# A minibinder on the helices of COA4

The surface covered by this binder is a largely helical face of COA4 from Lophotrochozoa, where aromatic and aliphatic side chains lie among charged ones. The binder, 89 residues long, met it through its second and third helices.

Target sequence: MSSSSQGNVVDDNDLDPVESSLQRIGCLEKHWAVQECYADHKDWRKCQTEVKDFRDCVSKSKKVDSPNSAVKH

Starting binder: NRVMRIIRRIIRRMIRIFRYFARRLRENGPSEEEFEREIDELVDAARRIAEEEIEEEGPTEEEEEIIYSATNYVIGKLLAAFILLYNQQ

The predicted pose of the binder on its target:
Amino acid sequence: MSSSSQGNVVDDNDLDPVESSLQRIGCLEKHWAVQECYADHKDWRKCQTEVKDFRDCVSKSKKVDSPNSAVKH
Amino acid sequence: NRVMRIIRRIIRRMIRIFRYFARRLRENGPSEEEFEREIDELVDAARRIAEEEIEEEGPTEEEEEIIYSATNYVIGKLLAAFILLYNQQ
């Protein structure tokens, strides 16, 4: 079934607990933008706009799961 | 699959160094300028892990491209997680 963000192909939408928390507060897309920018540029300093947008978004809420739990074994 | 074993080994090592940097971040409470240096160190250490394993394993050029693609995605994920961790302190 399609989702609102990527359409309706059988993509893996398996969100870890941090991503689920970010989705609930509306910051998941900005989180992914940081990841994609780094994958494209391999230089986080070229991604400062994406980083700032993400940080601004999450600063509106303090209800995000610890990033340590997102690093699964 | 050999390529997948190389990728999993790289990811395991990257997670280990991420935990070290995350612990250090929590203990030190760095300023914004210090945090930027922490990011540089984390990203550099993660990139070196991939370079070392590729050099040691000697994959083909096609295999190497697959390995870097997967591991650069993981570095981006670790970067975003590191930023989130700092922002919550």

Nothing here was measured: every complex was predicted, and each effect on binding was judged from the computed interface. A script chose the mutations, all of them in the binder, and each variant was built on the running best and compared with it.

## Along helix 3

Put simply, p.Leu85Ile was predicted to make the binder stick about as tightly as before. Leu85 had rested against target Pro67, whereas the isoleucine found no lasting partner. Binder Arg47 also lost its hydrogen bond to the backbone of target Lys42. Neither contact appeared essential, and the starting design remained the running best.

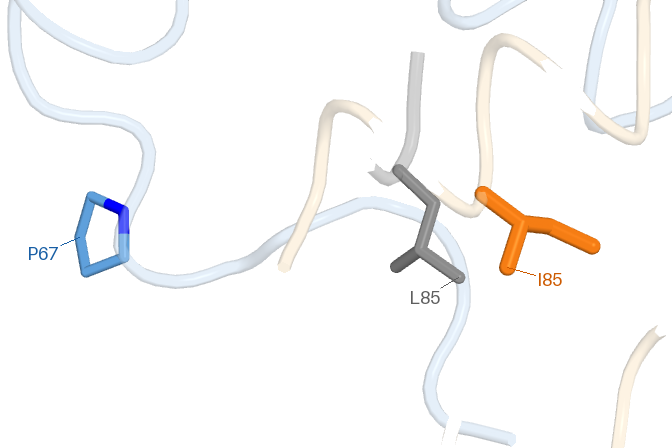
The site of p.Leu85Ile beside target Pro67, with the old side chain in gray, the new one in orange and target residues in blue. In every panel, a dashed line is a polar contact in that particular model; the text follows the consensus of the predictions, so the two can differ.

In the p.Gly76Tyr variant, the binder's predicted hold was far weaker. Gly76 had only grazed target Gln35 and Tyr38, and with tyrosine there the complex could not be modelled reliably. A glycine facing the target may be what lets two helices approach closely, leaving no room for a ring. The mutation was dropped.

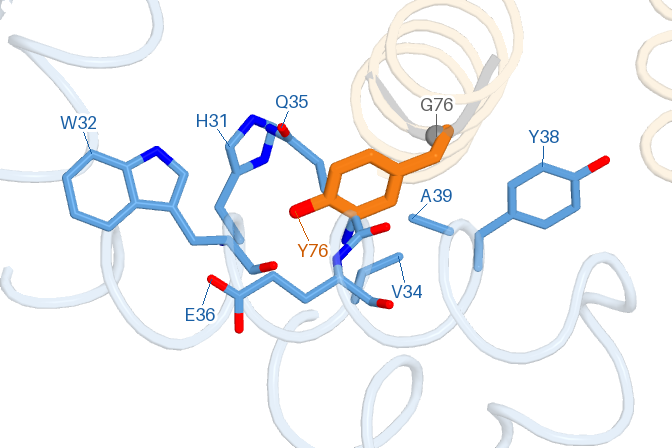
The p.Gly76Tyr variant laid onto the earlier pose, near target His31, Val34, Gln35 and Tyr38.

With p.Asn72Asp + p.Asn87Glu + p.Gln88Leu, the binder was predicted to grip better. Asp72 leaned on target Lys42 as the asparagine had, now with a complementary charge. Glu87 traded hydrogen bonds to target Arg55 and Ser59 for a salt bridge with Arg55 and a backbone hydrogen bond to Lys62. Leu88 gave up the glutamine's bond to the backbone of target Val64 and settled against Val58. Charge pairing and hydrophobic contact could both have helped, although their shares could not be separated. This variant became the running best.

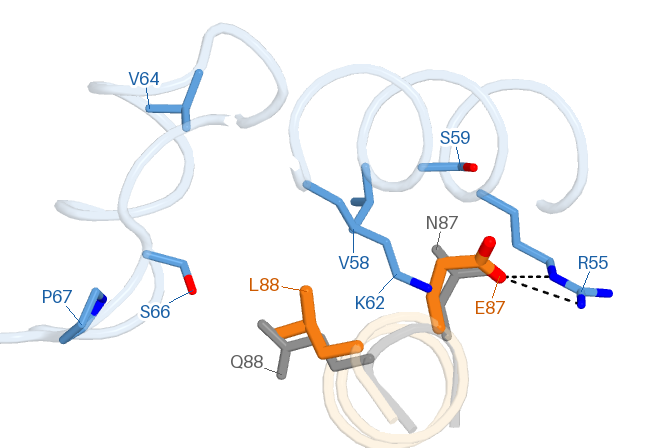
The mutations p.Asn87Glu and p.Gln88Leu, with target Arg55, Val58, Ser59, Lys62 and Val64.

## Polar contacts and the periphery

The combination p.Glu32Gly + p.Arg47Ser + p.Asp72Phe + p.Lys77Leu was predicted to make the binder stick far less tightly. Gly32 forfeited a salt bridge to target Arg55, and Leu77 merely lay against target Glu19, where lysine had paired with both Asp16 and Glu19. Binder Leu79 also came away from target Val34, Tyr38 and Trp44. Ser47 and Phe72 each reached target Tyr38, but such gains apparently could not repay the lost charge pairs and packing. None of these mutations was kept.

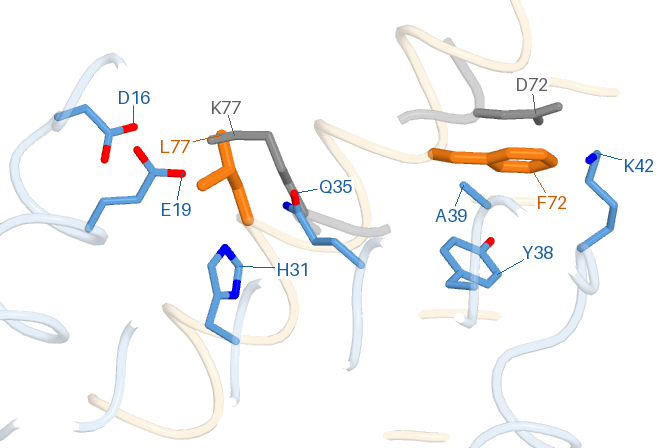
The mutations p.Lys77Leu and p.Asp72Phe, with target Asp16, Glu19, Tyr38 and Lys42.

In the p.Glu61Pro variant, the modelled hold was essentially unchanged. Neither residue made a persistent contact with the target. Proline often disrupts a helix, but this position lies near the start of helix 3, where it is more easily accommodated. The running best kept its glutamate.

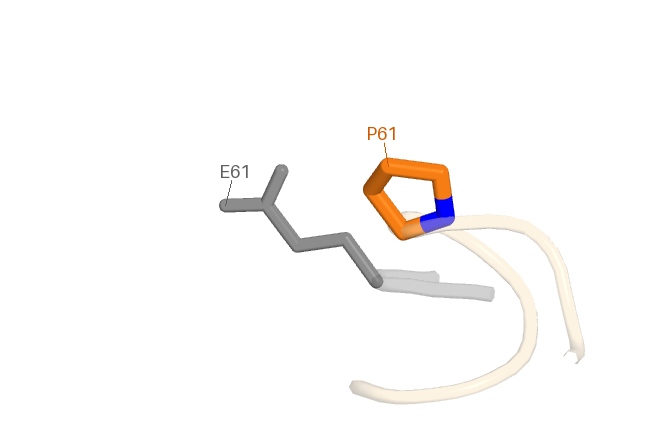
The site of p.Glu61Pro, with no target residue close enough to be drawn.

With p.Ala81Lys, the binder was expected to grip about the same. Alanine had brushed target His31, and lysine only brushed His31 and Val18. There seemed to be room for a longer side chain, but this one formed no firm interaction and was not adopted.

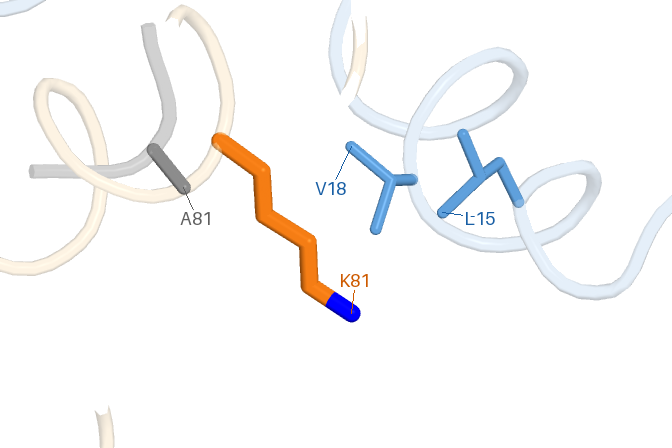
The site of p.Ala81Lys, near target Leu15 and Val18.

Put simply, p.Glu32His + p.Glu36Asp + p.Tyr73Ala + p.Glu87Arg left the binder sticking far less tightly in the prediction. His32 and Arg87 both lost the salt bridges their glutamates had made with target Arg55. Asp36 formed one instead, but left target Trp44. Arg87 found target Asp65, and Ala73 made a backbone hydrogen bond to target Gln35, while binder Leu79 slipped off target Val34 and Tyr38. Placing a positive charge near Arg55 and loosening the hydrophobic contacts were plausible costs. The variant was discarded.

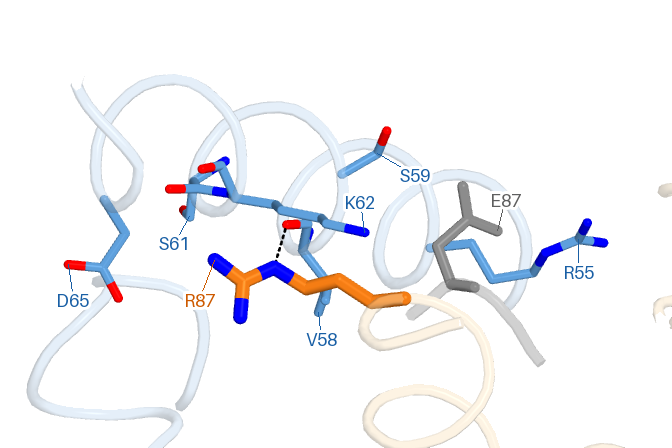
The mutation p.Glu87Arg, with target Arg55, Val58, Lys62 and Asp65.

## Around target Tyr38, Trp44 and Phe54

In the p.Tyr73Gln + p.Leu79Phe + p.Ala80Val + p.Glu87Asp variant, the predicted hold was weaker. Gln73 lost the tyrosine's faint touch on target Gln35. Phe79 kept the leucine's partners, and Val80 added target Phe54 to the alanine's His31 and Val34. The shorter Asp87 kept its salt bridge but no longer packed against the target. Binder Ile83, Tyr86 and Leu88 lost contact with target Phe54, Arg55 and Val58, respectively, so extra bulk at 79 and 80 may have propped the helix away. The running best stood.

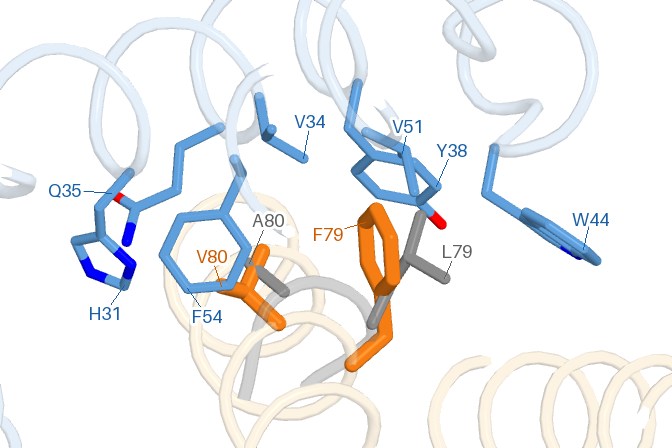
The mutations p.Leu79Phe and p.Ala80Val, with target His31, Val34, Tyr38, Trp44 and Phe54.

With p.Glu36Gly + p.Leu84Ile + p.Gln89Glu, the modelled grip was far worse. Gly36 scarcely reached target Trp44, on which the glutamate had rested. Ile84 kept target Leu22 and Phe54 but lost Val58, and Glu89 lost a glancing contact with target Lys62. Binder Leu79 also parted from target Tyr38 and Trp44. Glycine and β-branched isoleucine both suit helices less well than the residues they replaced, which may have compounded the thinner packing. The set was not retained.

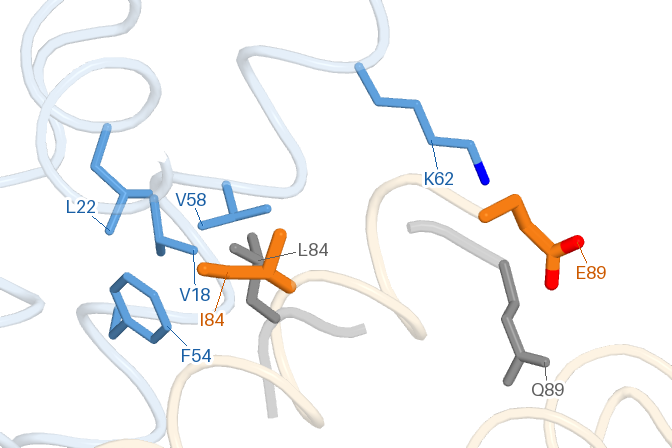
The mutations p.Leu84Ile and p.Gln89Glu, with target Leu22, Phe54, Val58 and Lys62.

The set p.Ile39Gln + p.Leu79Glu + p.Leu88Tyr was predicted to make the binder stick far less tightly. The pose shifted, and Gln39 and Glu79 both left target Trp44, although Glu79 hydrogen-bonded to target Tyr38. Binder Asp40 lost its hydrogen bond to Trp44 as well. Tyr88 extended from target Val58 to Ile25, Ser61 and Lys62. The likeliest cost was putting polar groups against an aromatic patch previously covered by hydrocarbon. This variant was also set aside.

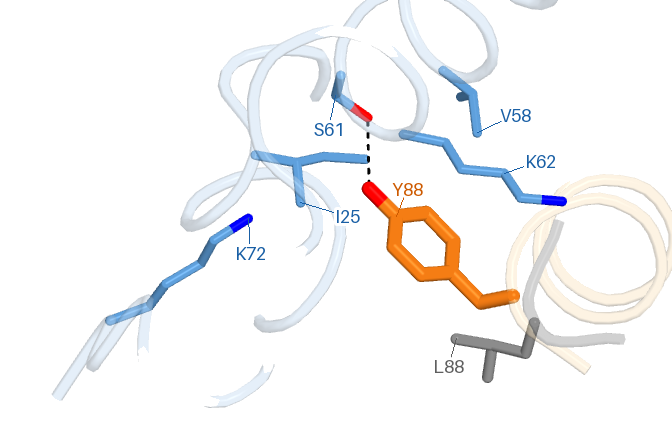
The mutation p.Leu88Tyr, with the old binder laid onto the new pose, near target Ile25, Val58, Ser61 and Lys62.

In the p.Glu36Ile + p.Ile39Ala + p.Arg47Gly + p.Ala80His variant, the computed hold was far weaker. No trustworthy pose emerged, so the new contacts were unknown. Binder Glu36 and Ile39 had both lain against target Trp44, Arg47 had skimmed target Tyr38 and Lys42, and Ala80 had fitted against target His31 and Val34. Uncovering the tryptophan or crowding the alanine's site could each have contributed. Nothing was carried forward.

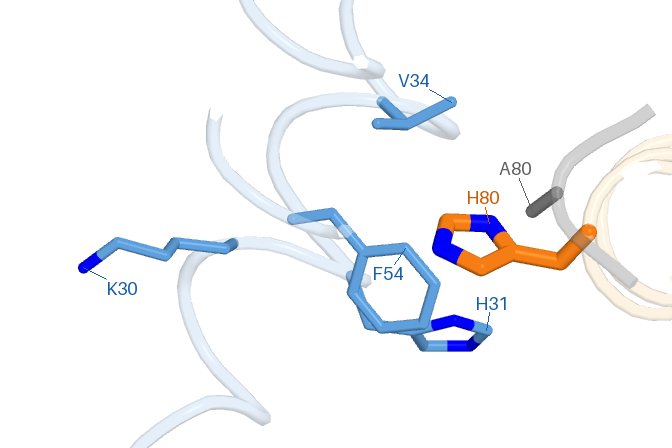
The site of p.Ala80His, with target Lys30, His31, Val34 and Phe54.

With p.Glu36Arg + p.Tyr73Leu + p.Lys77Arg + p.Ile83Leu, the predicted grip was better. Arg36 still lay on target Trp44 despite the reversed charge, suggesting that a long side chain mattered there. Leu73 packed against target Ala39, where tyrosine had only grazed Gln35. Arg77 preserved the salt bridges to target Asp16 and Glu19, and Leu83 preserved contact with target Val51, Phe54 and Arg55. The contacts changed too little to single out a cause. All four mutations entered the running best.

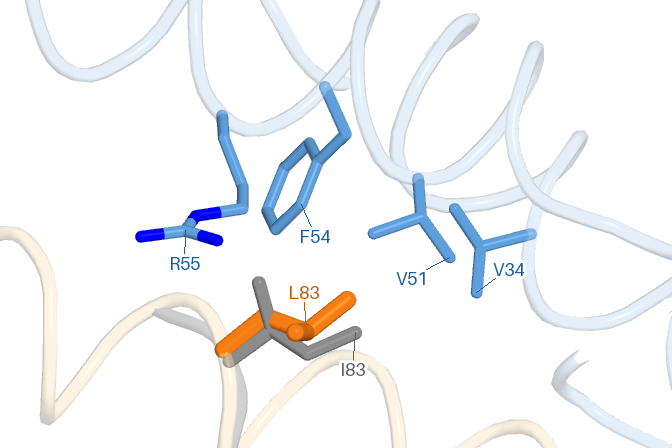
The mutation p.Ile83Leu, with target Val34, Val51, Phe54 and Arg55.

## Near target His31 and Val34

Put simply, p.Glu32Lys + p.Asp40Glu + p.Ala80Glu was predicted to make the binder stick far less tightly. The complex had no dependable pose. Lys32 put a positive charge where glutamate had paired with target Arg55. Glu40 lengthened a side chain that had bonded to target Trp44 and Arg45, and Glu80 brought bulk and charge to the spot against target His31 and Val34. Any of these might have been responsible, and none was kept.

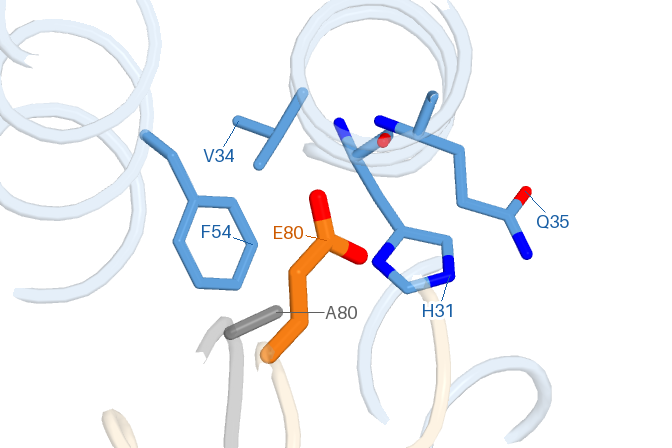
The site of p.Ala80Glu, with target His31, Val34, Gln35 and Phe54.

In the p.Arg47Phe + p.Ala80Val + p.Leu84Phe variant, the expected hold was far weaker. Phe47 lost a hydrogen bond that arginine had made to target Tyr38 in the running best, and binder Leu88 lost touch with target Lys62. Yet Val80 again reached target Phe54, and Phe84 added target Val18 and Ser21 to the leucine's partners. These contacts did not readily explain so large a drop, though larger residues can touch more while fitting less well. The running best was unchanged.

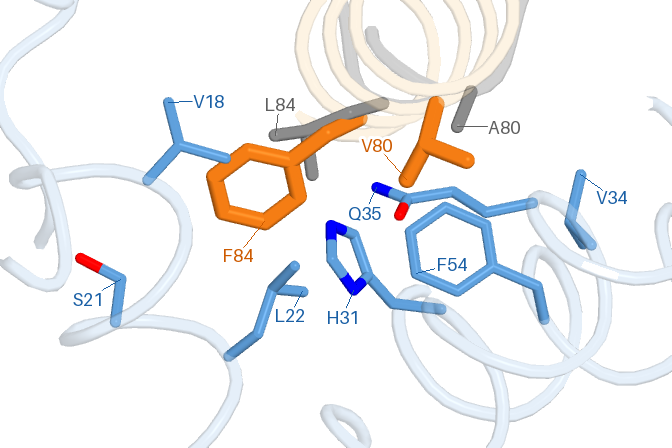
The mutations p.Leu84Phe and p.Ala80Val, with target Val18, Ser21, Leu22, His31, Val34 and Phe54.

With p.Ile39His + p.Leu79Tyr + p.Ala80Val, the binder was predicted to grip far worse. No convincing placement on the target was found. Ile39 had covered target Trp44, Leu79 had nestled among target Val34, Tyr38 and Trp44, and Ala80 had sat against target His31 and Val34. Enlarging them together, two with polar rings, probably overfilled the site. The variant was rejected.

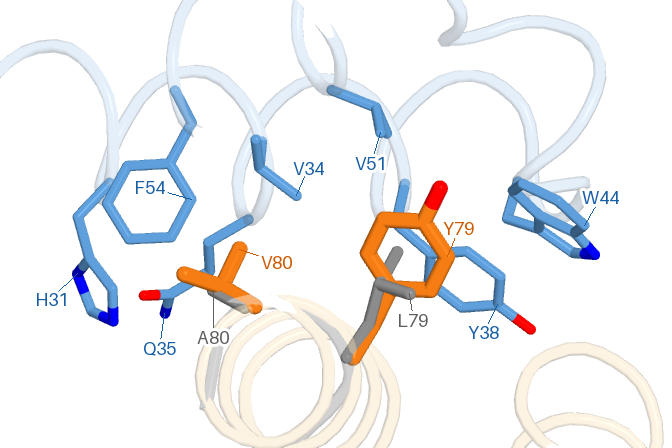
The mutations p.Ala80Val and p.Leu79Tyr laid onto the earlier pose, with target His31, Val34, Tyr38 and Trp44.

The mutation p.Ala81Asp made the binder stick more tightly in the prediction. Ala81 had no steady partner in the running best, whereas aspartate hydrogen-bonded to target His31, and binder Arg77 now packed against that histidine too. Because it came alone, this mutation could take the credit. Lysine here had made little difference, suggesting that the benefit came from a short hydrogen-bond acceptor suited to the imidazole. Asp81 was kept.

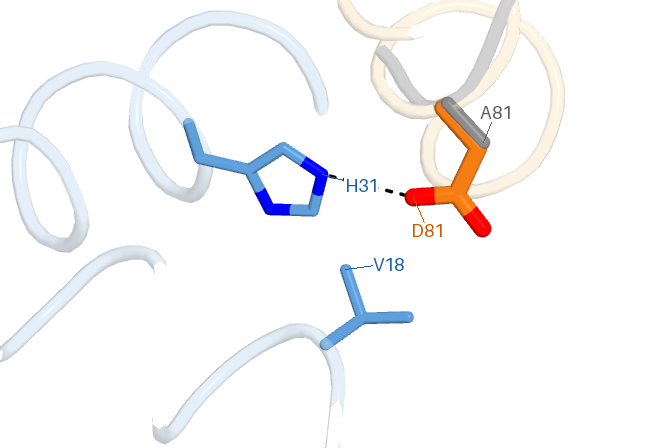
The site of p.Ala81Asp, with target Val18 and His31.

## The whole interface

The best design carried p.Glu36Arg + p.Asn72Asp + p.Tyr73Leu + p.Lys77Arg + p.Ala81Asp + p.Ile83Leu + p.Asn87Glu + p.Gln88Leu. It was predicted to bind far better than the starting design, with a confidently modelled interface.

Final binder: NRVMRIIRRIIRRMIRIFRYFARRLRENGPSEEEFRREIDELVDAARRIAEEEIEEEGPTEEEEEIIYSATDLVIGRLLADFLLLYELQ

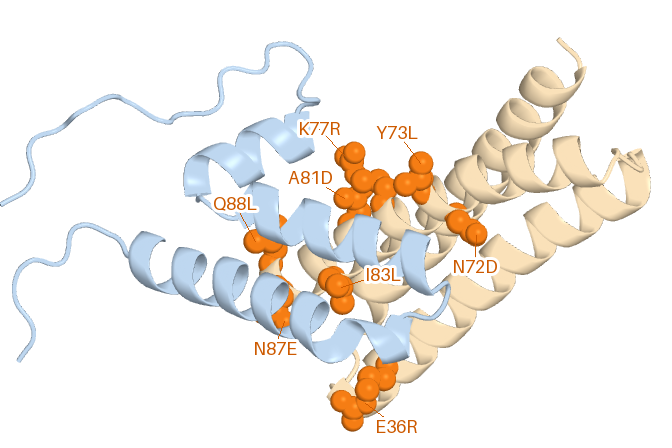
The final complex, with the target in pale blue, the binder in pale orange and the side chains that differ from the start as orange spheres.

The predictions favored an aliphatic centre: binder Ile39 on target Trp44, Leu79 among target Val34, Tyr38 and Trp44, and leucines at binder 83, 84 and 88 over the patch formed by target Leu22, Val51, Phe54 and Val58. They also favored small residues at binder 76 and 80, where the helices appeared to meet closely.

Around that centre, they favored matched polar partners: binder Glu32 and Glu87 for target Arg55, Asp40 for target Trp44 and Arg45, a basic residue at 77 for target Asp16 and Glu19, and Asp81 for target His31. A long side chain at binder 36 suited target Trp44, while binder 61 and 85 each tolerated the substitution tried.

The changes to avoid, on these predictions, were added bulk at 76 or 80, polar or aromatic replacements at 39 or 79, and loss of the salt bridges. Apart from position 76, these warnings came from combined mutations, so they apply less certainly to any single residue.